Researcher: The target is a bacterial L-2-amino-thiazoline-4-carboxylic acid hydrolase: MKLKNLLIKHSVQSVLAVSAWMARQERLNAMTEAFMNALARATIRSKRIREVDTLEALGTQWQRGFPSAKQVPITAVTADTVFAEIHTPCPLRGTGDVGACYRMMQFDREVVKKAGGQFVVLSSQATPGNNICRVAMRRQGADVSDLITAHQQ

The starting design is a 91-residue minibinder: QLLDPESLEEFRYAIYRMMFNMFYLMFEDGGAFDLDDLEDILSVFGPFDGEEVREFYEEFRRLREEDYDDDDDEEAYEELMRRFRELLRRR

Computed backbone of the complex, before any changes:
């Protein structure tokens, strides 16, 4: 395995471990939010996330926050919505703790907000039986009341 | 997975591993994160300030520059991780 790929793998795993541990401690909600926001700021800067004009570009901006777009494929783009999946294994998988997932996704919300959109988790790996997360993105300000979020189910 | 002593120690180790991985990625790929980004991220956990983060990065650089001639990148990574963890444990 190339050294760079190894470092990326270990970096992702360690960030997910820290994030998930904190996110499961409701007393640490403020710390979790601050950590996810700091990660997002660093990622926005280093990956040059910018506001974009199309839904296709919005999905692509979100994908830039991940080491490999193959792990976060865009599955459909409709007139108002980008649908995507997160295949990266998550420490929350199977735990039932969808609230912790919601708190970890503050990272994705901030990245997508910078790109001019809103980010919603439709189903979470935290729910037993789910091997992937399903997510949706829309323009900032668009109505999302028809999107049923994982943490509100 | 509450705040019992064993879980807190595992969390502390996870933070150190994360710091090490970020330092290593910065050293090997200068476009990833910079030290200001790492200070911002690590300050969330309280005991790290910017000067301390810079001191740890300089120690990481010194350890990394001591030359790792292992033919296996994963073995070299694990050895450097082990040495860095020992350095932090002395704090």
């Amino acid at each position: 395995m190339k050294l760079k790929n190894l470092l990326i793998k270990h970096s992702v795993q360690s960030v997910l471990a820290v994030s998930a541990w904190m996110a499961r401690q409701e007393r640490l909600n403020a710390m979790t939010e601050a950590f996810m926001n700091a990660l997002a700021r660093a990622t926005i800067r280093s990956k040059r996330i910018r506001e974009v004009d199309t839904l296709e570009a919005l999905g692509t901006q979100w994908q830039r926050g991940f080491p490999s777009a193959k792990q976060v494929p865009i599955t459909a783009v409709t007139a108002d919505t980008v649908f995507a999946e997160i295949h990266t294994p998550c420490p929350l998988r199977g735990t039932g703790d969808v609230g912790a997932c919601y708190r970890m996704m503050q990272f994705d919300r901030e990245v997508v907000k910078k790109a001019g959109g809103q980010f919603v988790v439709l189903s979470s790996q935290a729910t037993p039986g789910n091997n992937i997360c399903r997510v949706a993105m829309r323009r900032q300000g668009a109505d999302v009341s028809d999107l049923i979020t994982a943490h509100q189910q | 997975q509450l705040l019992d002593p064993e879980s807190l120690e595992e969390f502390r180790y996870a933070i150190y591993r994360m710091m090490f991985n970020m330092f290593y990625l910065m050293f090997e790929d200068g476009g990833a994160f910079d030290l200001d980004d790492l200070e911002d991220i690590l300050s969330v956990f309280g005991p790290f300030d910017g000067e301390e983060v810079r001191e740890f990065y300089e120690e990481f650089r010194r350890l990394r520059e001591e030359d790792y001639d292992d033919d296996d990148d994963e073995e070299a990574y694990e050895e450097l991780m082990r040495r860095f963890r020992e350095l932090l444990r002395r704090r």

Where do they meet?

Modeller: Along a mostly helical surface. Target L3, L7, V18, W21, M22, M31, F35 and L39 offer hydrophobic patches, H10, S11 and S14 are polar, and K4, R41 and R45 are positively charged. The binder mainly uses helices 1 and 2, with some of helix 4. Every structure and binding outcome here is computed, not measured.

Researcher: The starting design is our baseline, and all substitutions are in the binder. Is F11->Q with I41->S and Y77->I favourable?

Modeller: No, it is predicted to be very unfavourable. In the baseline, F11 rests against target V18, W21 and M22, I41 against F35, A38 and L39, and Y77 against L6, L7 and H10. The candidate cannot be placed reliably, plausibly because two hydrophobic contact residues turn polar.

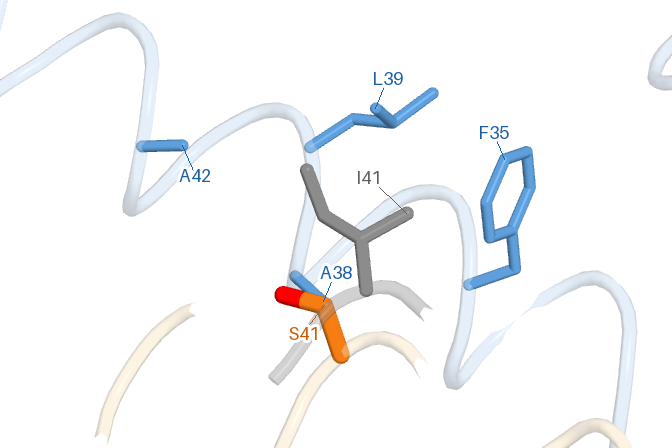
Binder I41->S beside target F35, A38, L39 and A42, with the old side chain gray, the new one orange and target residues blue. Throughout, dashed lines are the polar contacts of just the one model drawn; the description keeps to bonds found in a majority of the models.

Researcher: Does F11->L with M18->A favour binding or disfavour it?

Modeller: It strongly disfavours predicted binding. Binder M18 reaches target S14, V15, V18 and F35, a span alanine is too short to cover. Position 11 shrinks too, so hollows may open, though the modelled arrangement is too uncertain to tell.

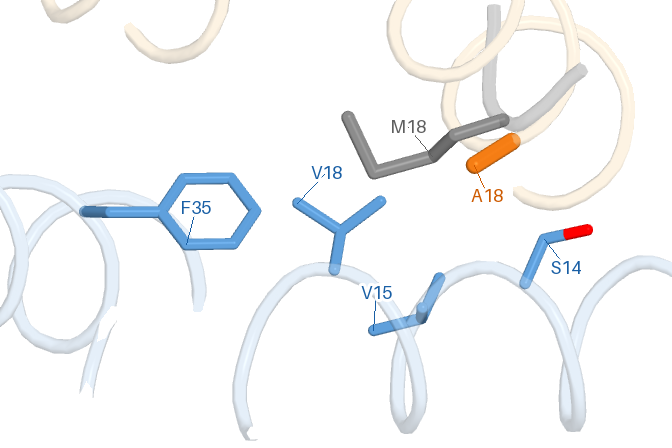
Binder M18->A beside target S14, V15, V18 and F35.

Researcher: Imagine the baseline with L2->A, D37->N and D40->Q. How would affinity compare?

Modeller: Expected affinity is much lower. Binder N37 keeps only a hydrogen bond where D37 has a salt bridge to target R45, and Q40 loses the bridge to R41. Binder A2 settles against target W21, while D73 loses its hydrogen bond to the target L3 backbone. Removing negative charge opposite the arginines is a likely cost.

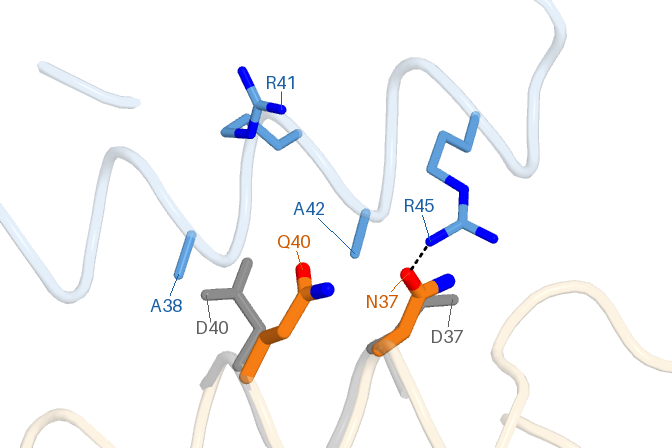
Binder D37->N and D40->Q beside target A38, R41, A42 and R45.

Researcher: Which way does binding move with N21->Q, L25->R and D40->W?

Modeller: Sharply downward in the prediction, with no dependable placement. Binder N21 hydrogen-bonds to target S14 and the H10 backbone, and a longer glutamine may overshoot. Arginine also puts charge where binder L25 touches target L7, and tryptophan cannot form the salt bridge to target R41.

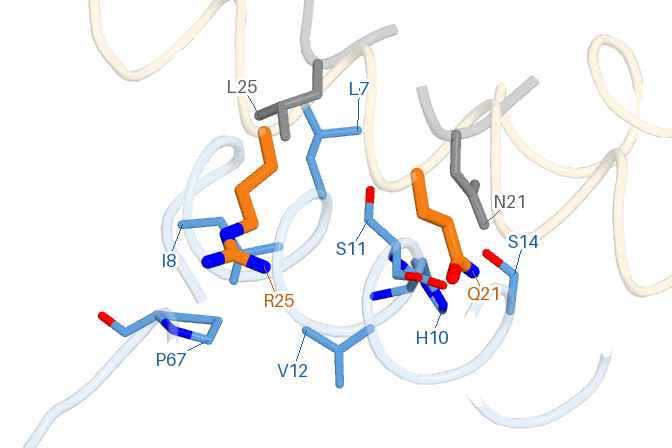
Binder N21->Q and L25->R, laid onto the earlier design's pose, near target L7, H10, S11 and S14.

Researcher: After I41->Y, F45->Y and E74->Y, does it bind more or less avidly?

Modeller: Far less avidly, the prediction suggests, and its position is uncertain. Binder I41 and F45 both meet target F35, with F45 also against V18, M22 and M31. Tyrosines may crowd this nonpolar patch and bury unpaired hydroxyls. Binder E74 only grazes target L6 beforehand.

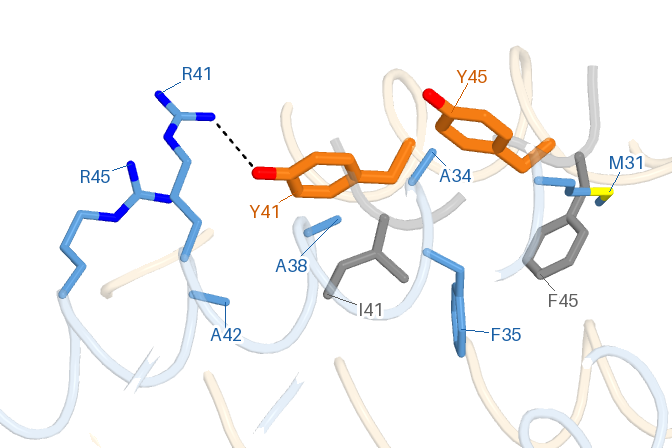
Binder I41->Y and F45->Y near target M31, F35, A38 and A42.

Researcher: Is L2->R with M18->Y a favourable change?

Modeller: No, predicted binding is far worse, and no convincing complex emerges. Binder L2 is peripheral, so I suspect position 18, where a rigid ring may not fit between target V15, V18 and F35 as flexible methionine does.

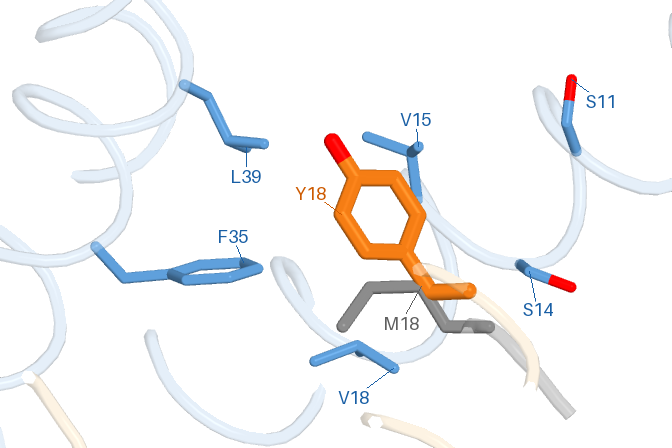
Binder M18->Y near target S14, V15, V18 and F35.

Researcher: Does Y24->H with D40->E favour binding?

Modeller: It disfavours modelled binding. Binder H24 still touches target L7, and E40 still pairs with target R41, so the contacts do not explain the decline. Histidine may be a poorer partner for leucine.

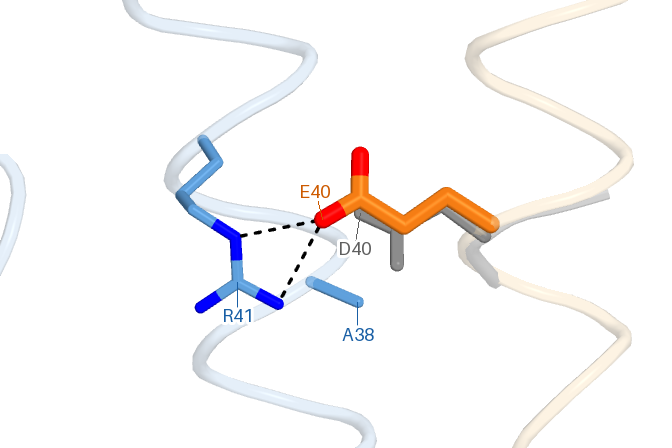
Binder D40->E beside target A38 and R41.

Researcher: How would affinity compare with F11->P, D29->N and D37->A?

Modeller: Predicted affinity is far below the baseline's. Binder P11 keeps target W21 but loses V18 and M22, and proline can distort a helix. The other substitutions remove the salt bridges from binder D29 to target K4 and from D37 to target R45.

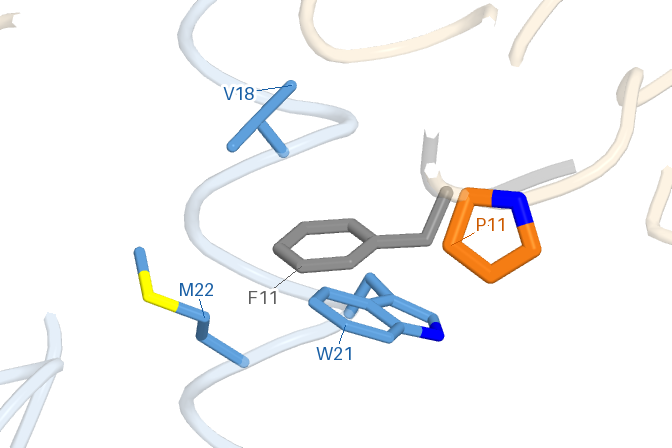
Binder F11->P beside target V18, W21 and M22.

Researcher: What is the direction of change for F11->L with Y24->F?

Modeller: Steeply downward, as modelled. Binder L11 touches target W21 but no longer V18 or M22. Binder F24 stays against target L7, while E28 slips off target L3. The reduced reach at 11 is a plausible cause, though the missing hydroxyl at 24 could matter.

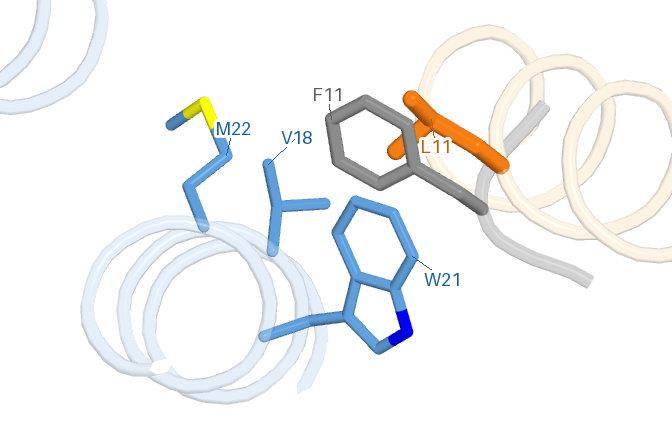
Binder F11->L beside target V18, W21 and M22.

Researcher: Is binding more or less avid after L3->K, L25->V and D40->E?

Modeller: Less avid, by prediction. Binder L3 lies against target W21 and R27, whereas lysine finds no lasting partner, perhaps repelled by that arginine. Binder V25 adds target I8 to L7, and E40 bridges both target R41 and R45, but binder D34 loses its bridge to R45.

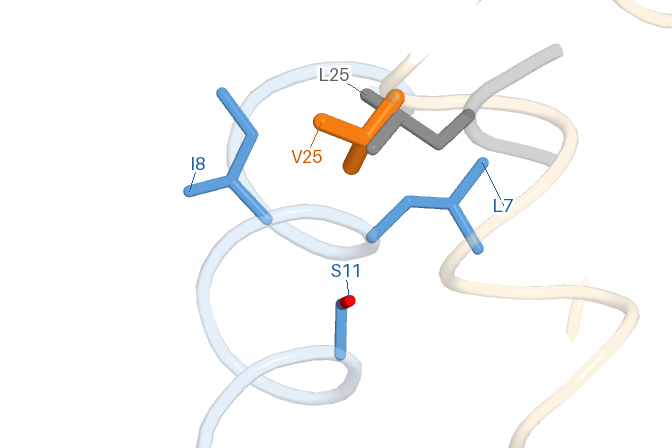
Binder L25->V beside target L7, I8 and S11.

Researcher: Is S7->D with D37->E favourable?

Modeller: Yes, it is predicted to be favourable, and this candidate becomes the baseline. Binder position 7 brushes target W21 before and after, and E37 retains the contact with target A42 and the salt bridge to R45. Glutamate might suit the helix or reach the arginine more comfortably, but the contacts reveal no cause.

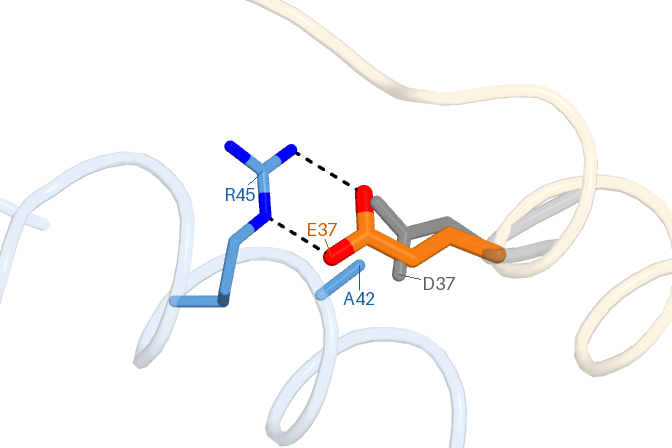
Binder D37->E beside target A42 and R45.

Researcher: On that baseline, do N21->H, D40->E and I41->L favour or disfavour binding?

Modeller: They heavily disfavour it in the prediction. Binder H21 loses the hydrogen bonds to target S14 and the H10 backbone, while E40 and L41 keep their partners. Binder F11 leaves target M22, Y24 leaves L3, and L25 trades L7 for S11, although binder E28 and D29 gain salt bridges to target K4 and K47. The bulkier histidine may shift helix 1.

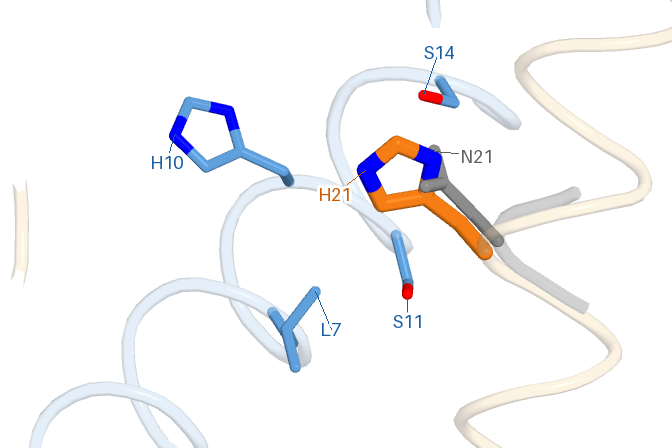
Binder N21->H beside target L7, H10, S11 and S14.

Researcher: Imagine Y24->W with I41->W. What happens to affinity?

Modeller: It is expected to fall greatly, and the binder cannot be positioned with confidence. Binder Y24 covers target L3 and L7, and I41 fits against target F35, A38 and L39. Tryptophan may be too large at either position.

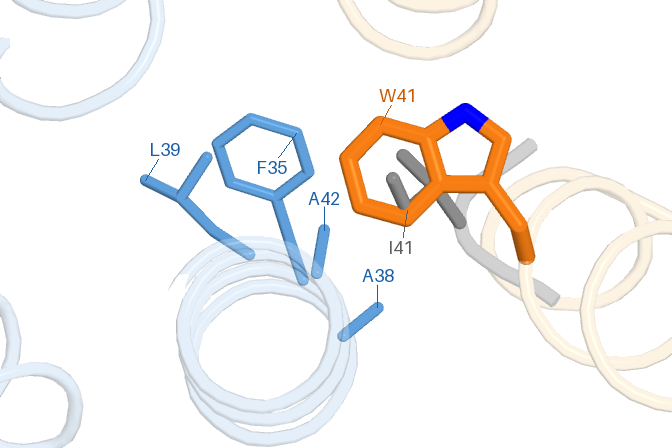
Binder I41->W near target F35, A38, L39 and A42.

Researcher: Which direction does binding take with A14->L, N21->D and D49->T?

Modeller: Upward: predicted binding improves, and all three carry forward. Binder A14 scarcely reaches target V18, whereas L14 rests against A17 and W21. Binder E10 also gains target W21, and F11 gains M31. Binder D21, similar in size to asparagine, keeps the hydrogen bond to target S14 but loses that to the H10 backbone. Position 49 stays clear of the target. Fuller packing around W21 probably helps, though leucine's share is not isolated.

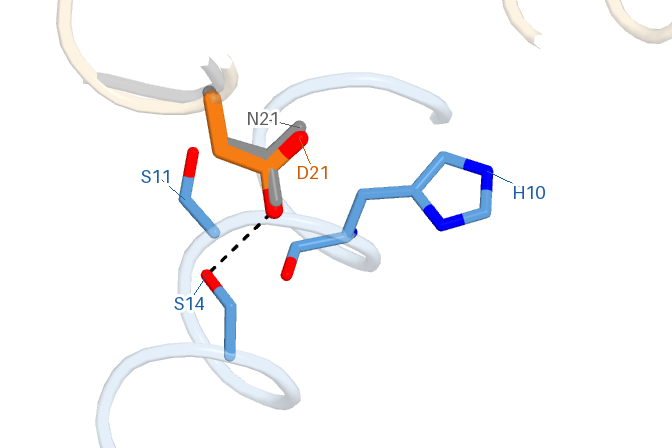
Binder N21->D beside target H10, S11 and S14.

Researcher: On this baseline, does F11->L with Y24->F make binding more or less avid?

Modeller: Much less avid, as computed. Binder F11 now spans target W21, M22 and M31, and leucine keeps only W21. Binder F24 adds target L3 to L7, apparently without compensating.

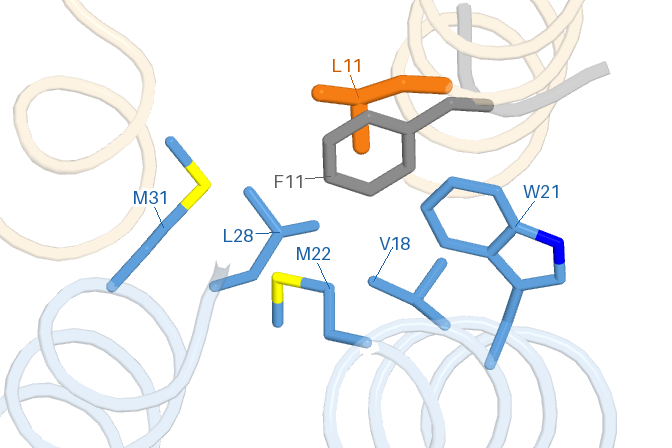
Binder F11->L near target W21, M22 and M31.

Researcher: Is F11->L with Y24->F and L80->A favourable?

Modeller: No, the prediction is strongly unfavourable. Binder L11 holds target W21 and M22 but loses M31, F24 stays on L7, and position 80 has no persistent target contact either way. Binder L14 gains target V18, but L3 loses W21, M18 loses S14 and F45 loses V18, suggesting a wider loosening.

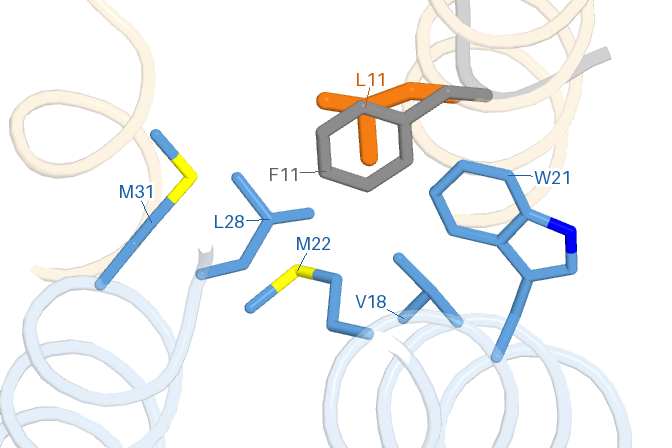
Binder F11->L near target V18, W21, M22 and M31.

Researcher: Which design is best overall?

Modeller: The one carrying S7->D, A14->L, N21->D, D37->E and D49->T, with a confidently modelled interface and far better predicted binding than the start: QLLDPEDLEEFRYLIYRMMFDMFYLMFEDGGAFDLDELEDILSVFGPFTGEEVREFYEEFRRLREEDYDDDDDEEAYEELMRRFRELLRRR

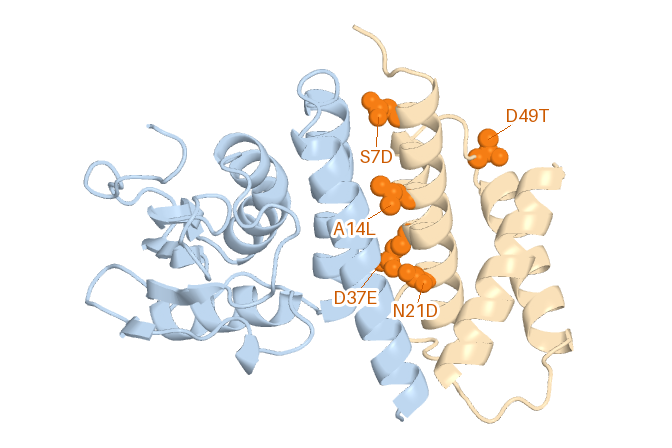
The final complex, with the target pale blue, the binder pale orange and side chains that differ from the start as orange spheres.

Researcher: What does this target want from a binder?

Modeller: Substitutions always come in groups here, so individual preferences are inferences. The predictions favour a closely fitted hydrophobic centre: binder F11 and L14 around target W21, flexible M18 against V15, V18 and F35, and I41, V44 and F45 around F35. Binder Y24, L25 and Y77 cover target L7.

They also favour a short hydrogen-bonding side chain at binder 21, aspartate or asparagine, facing target S14, and acidic binder D29, E37 and D40 opposite target K4, R45 and R41.

The changes to avoid, going by the predictions, are replacing binder F11 with smaller residues, swapping M18 for alanine or tyrosine, lengthening 21, putting aromatic or small polar residues at 41, and neutralising those acids. Even conservative swaps deserve caution: every candidate that alters Y24 or carries D40->E is predicted to bind worse.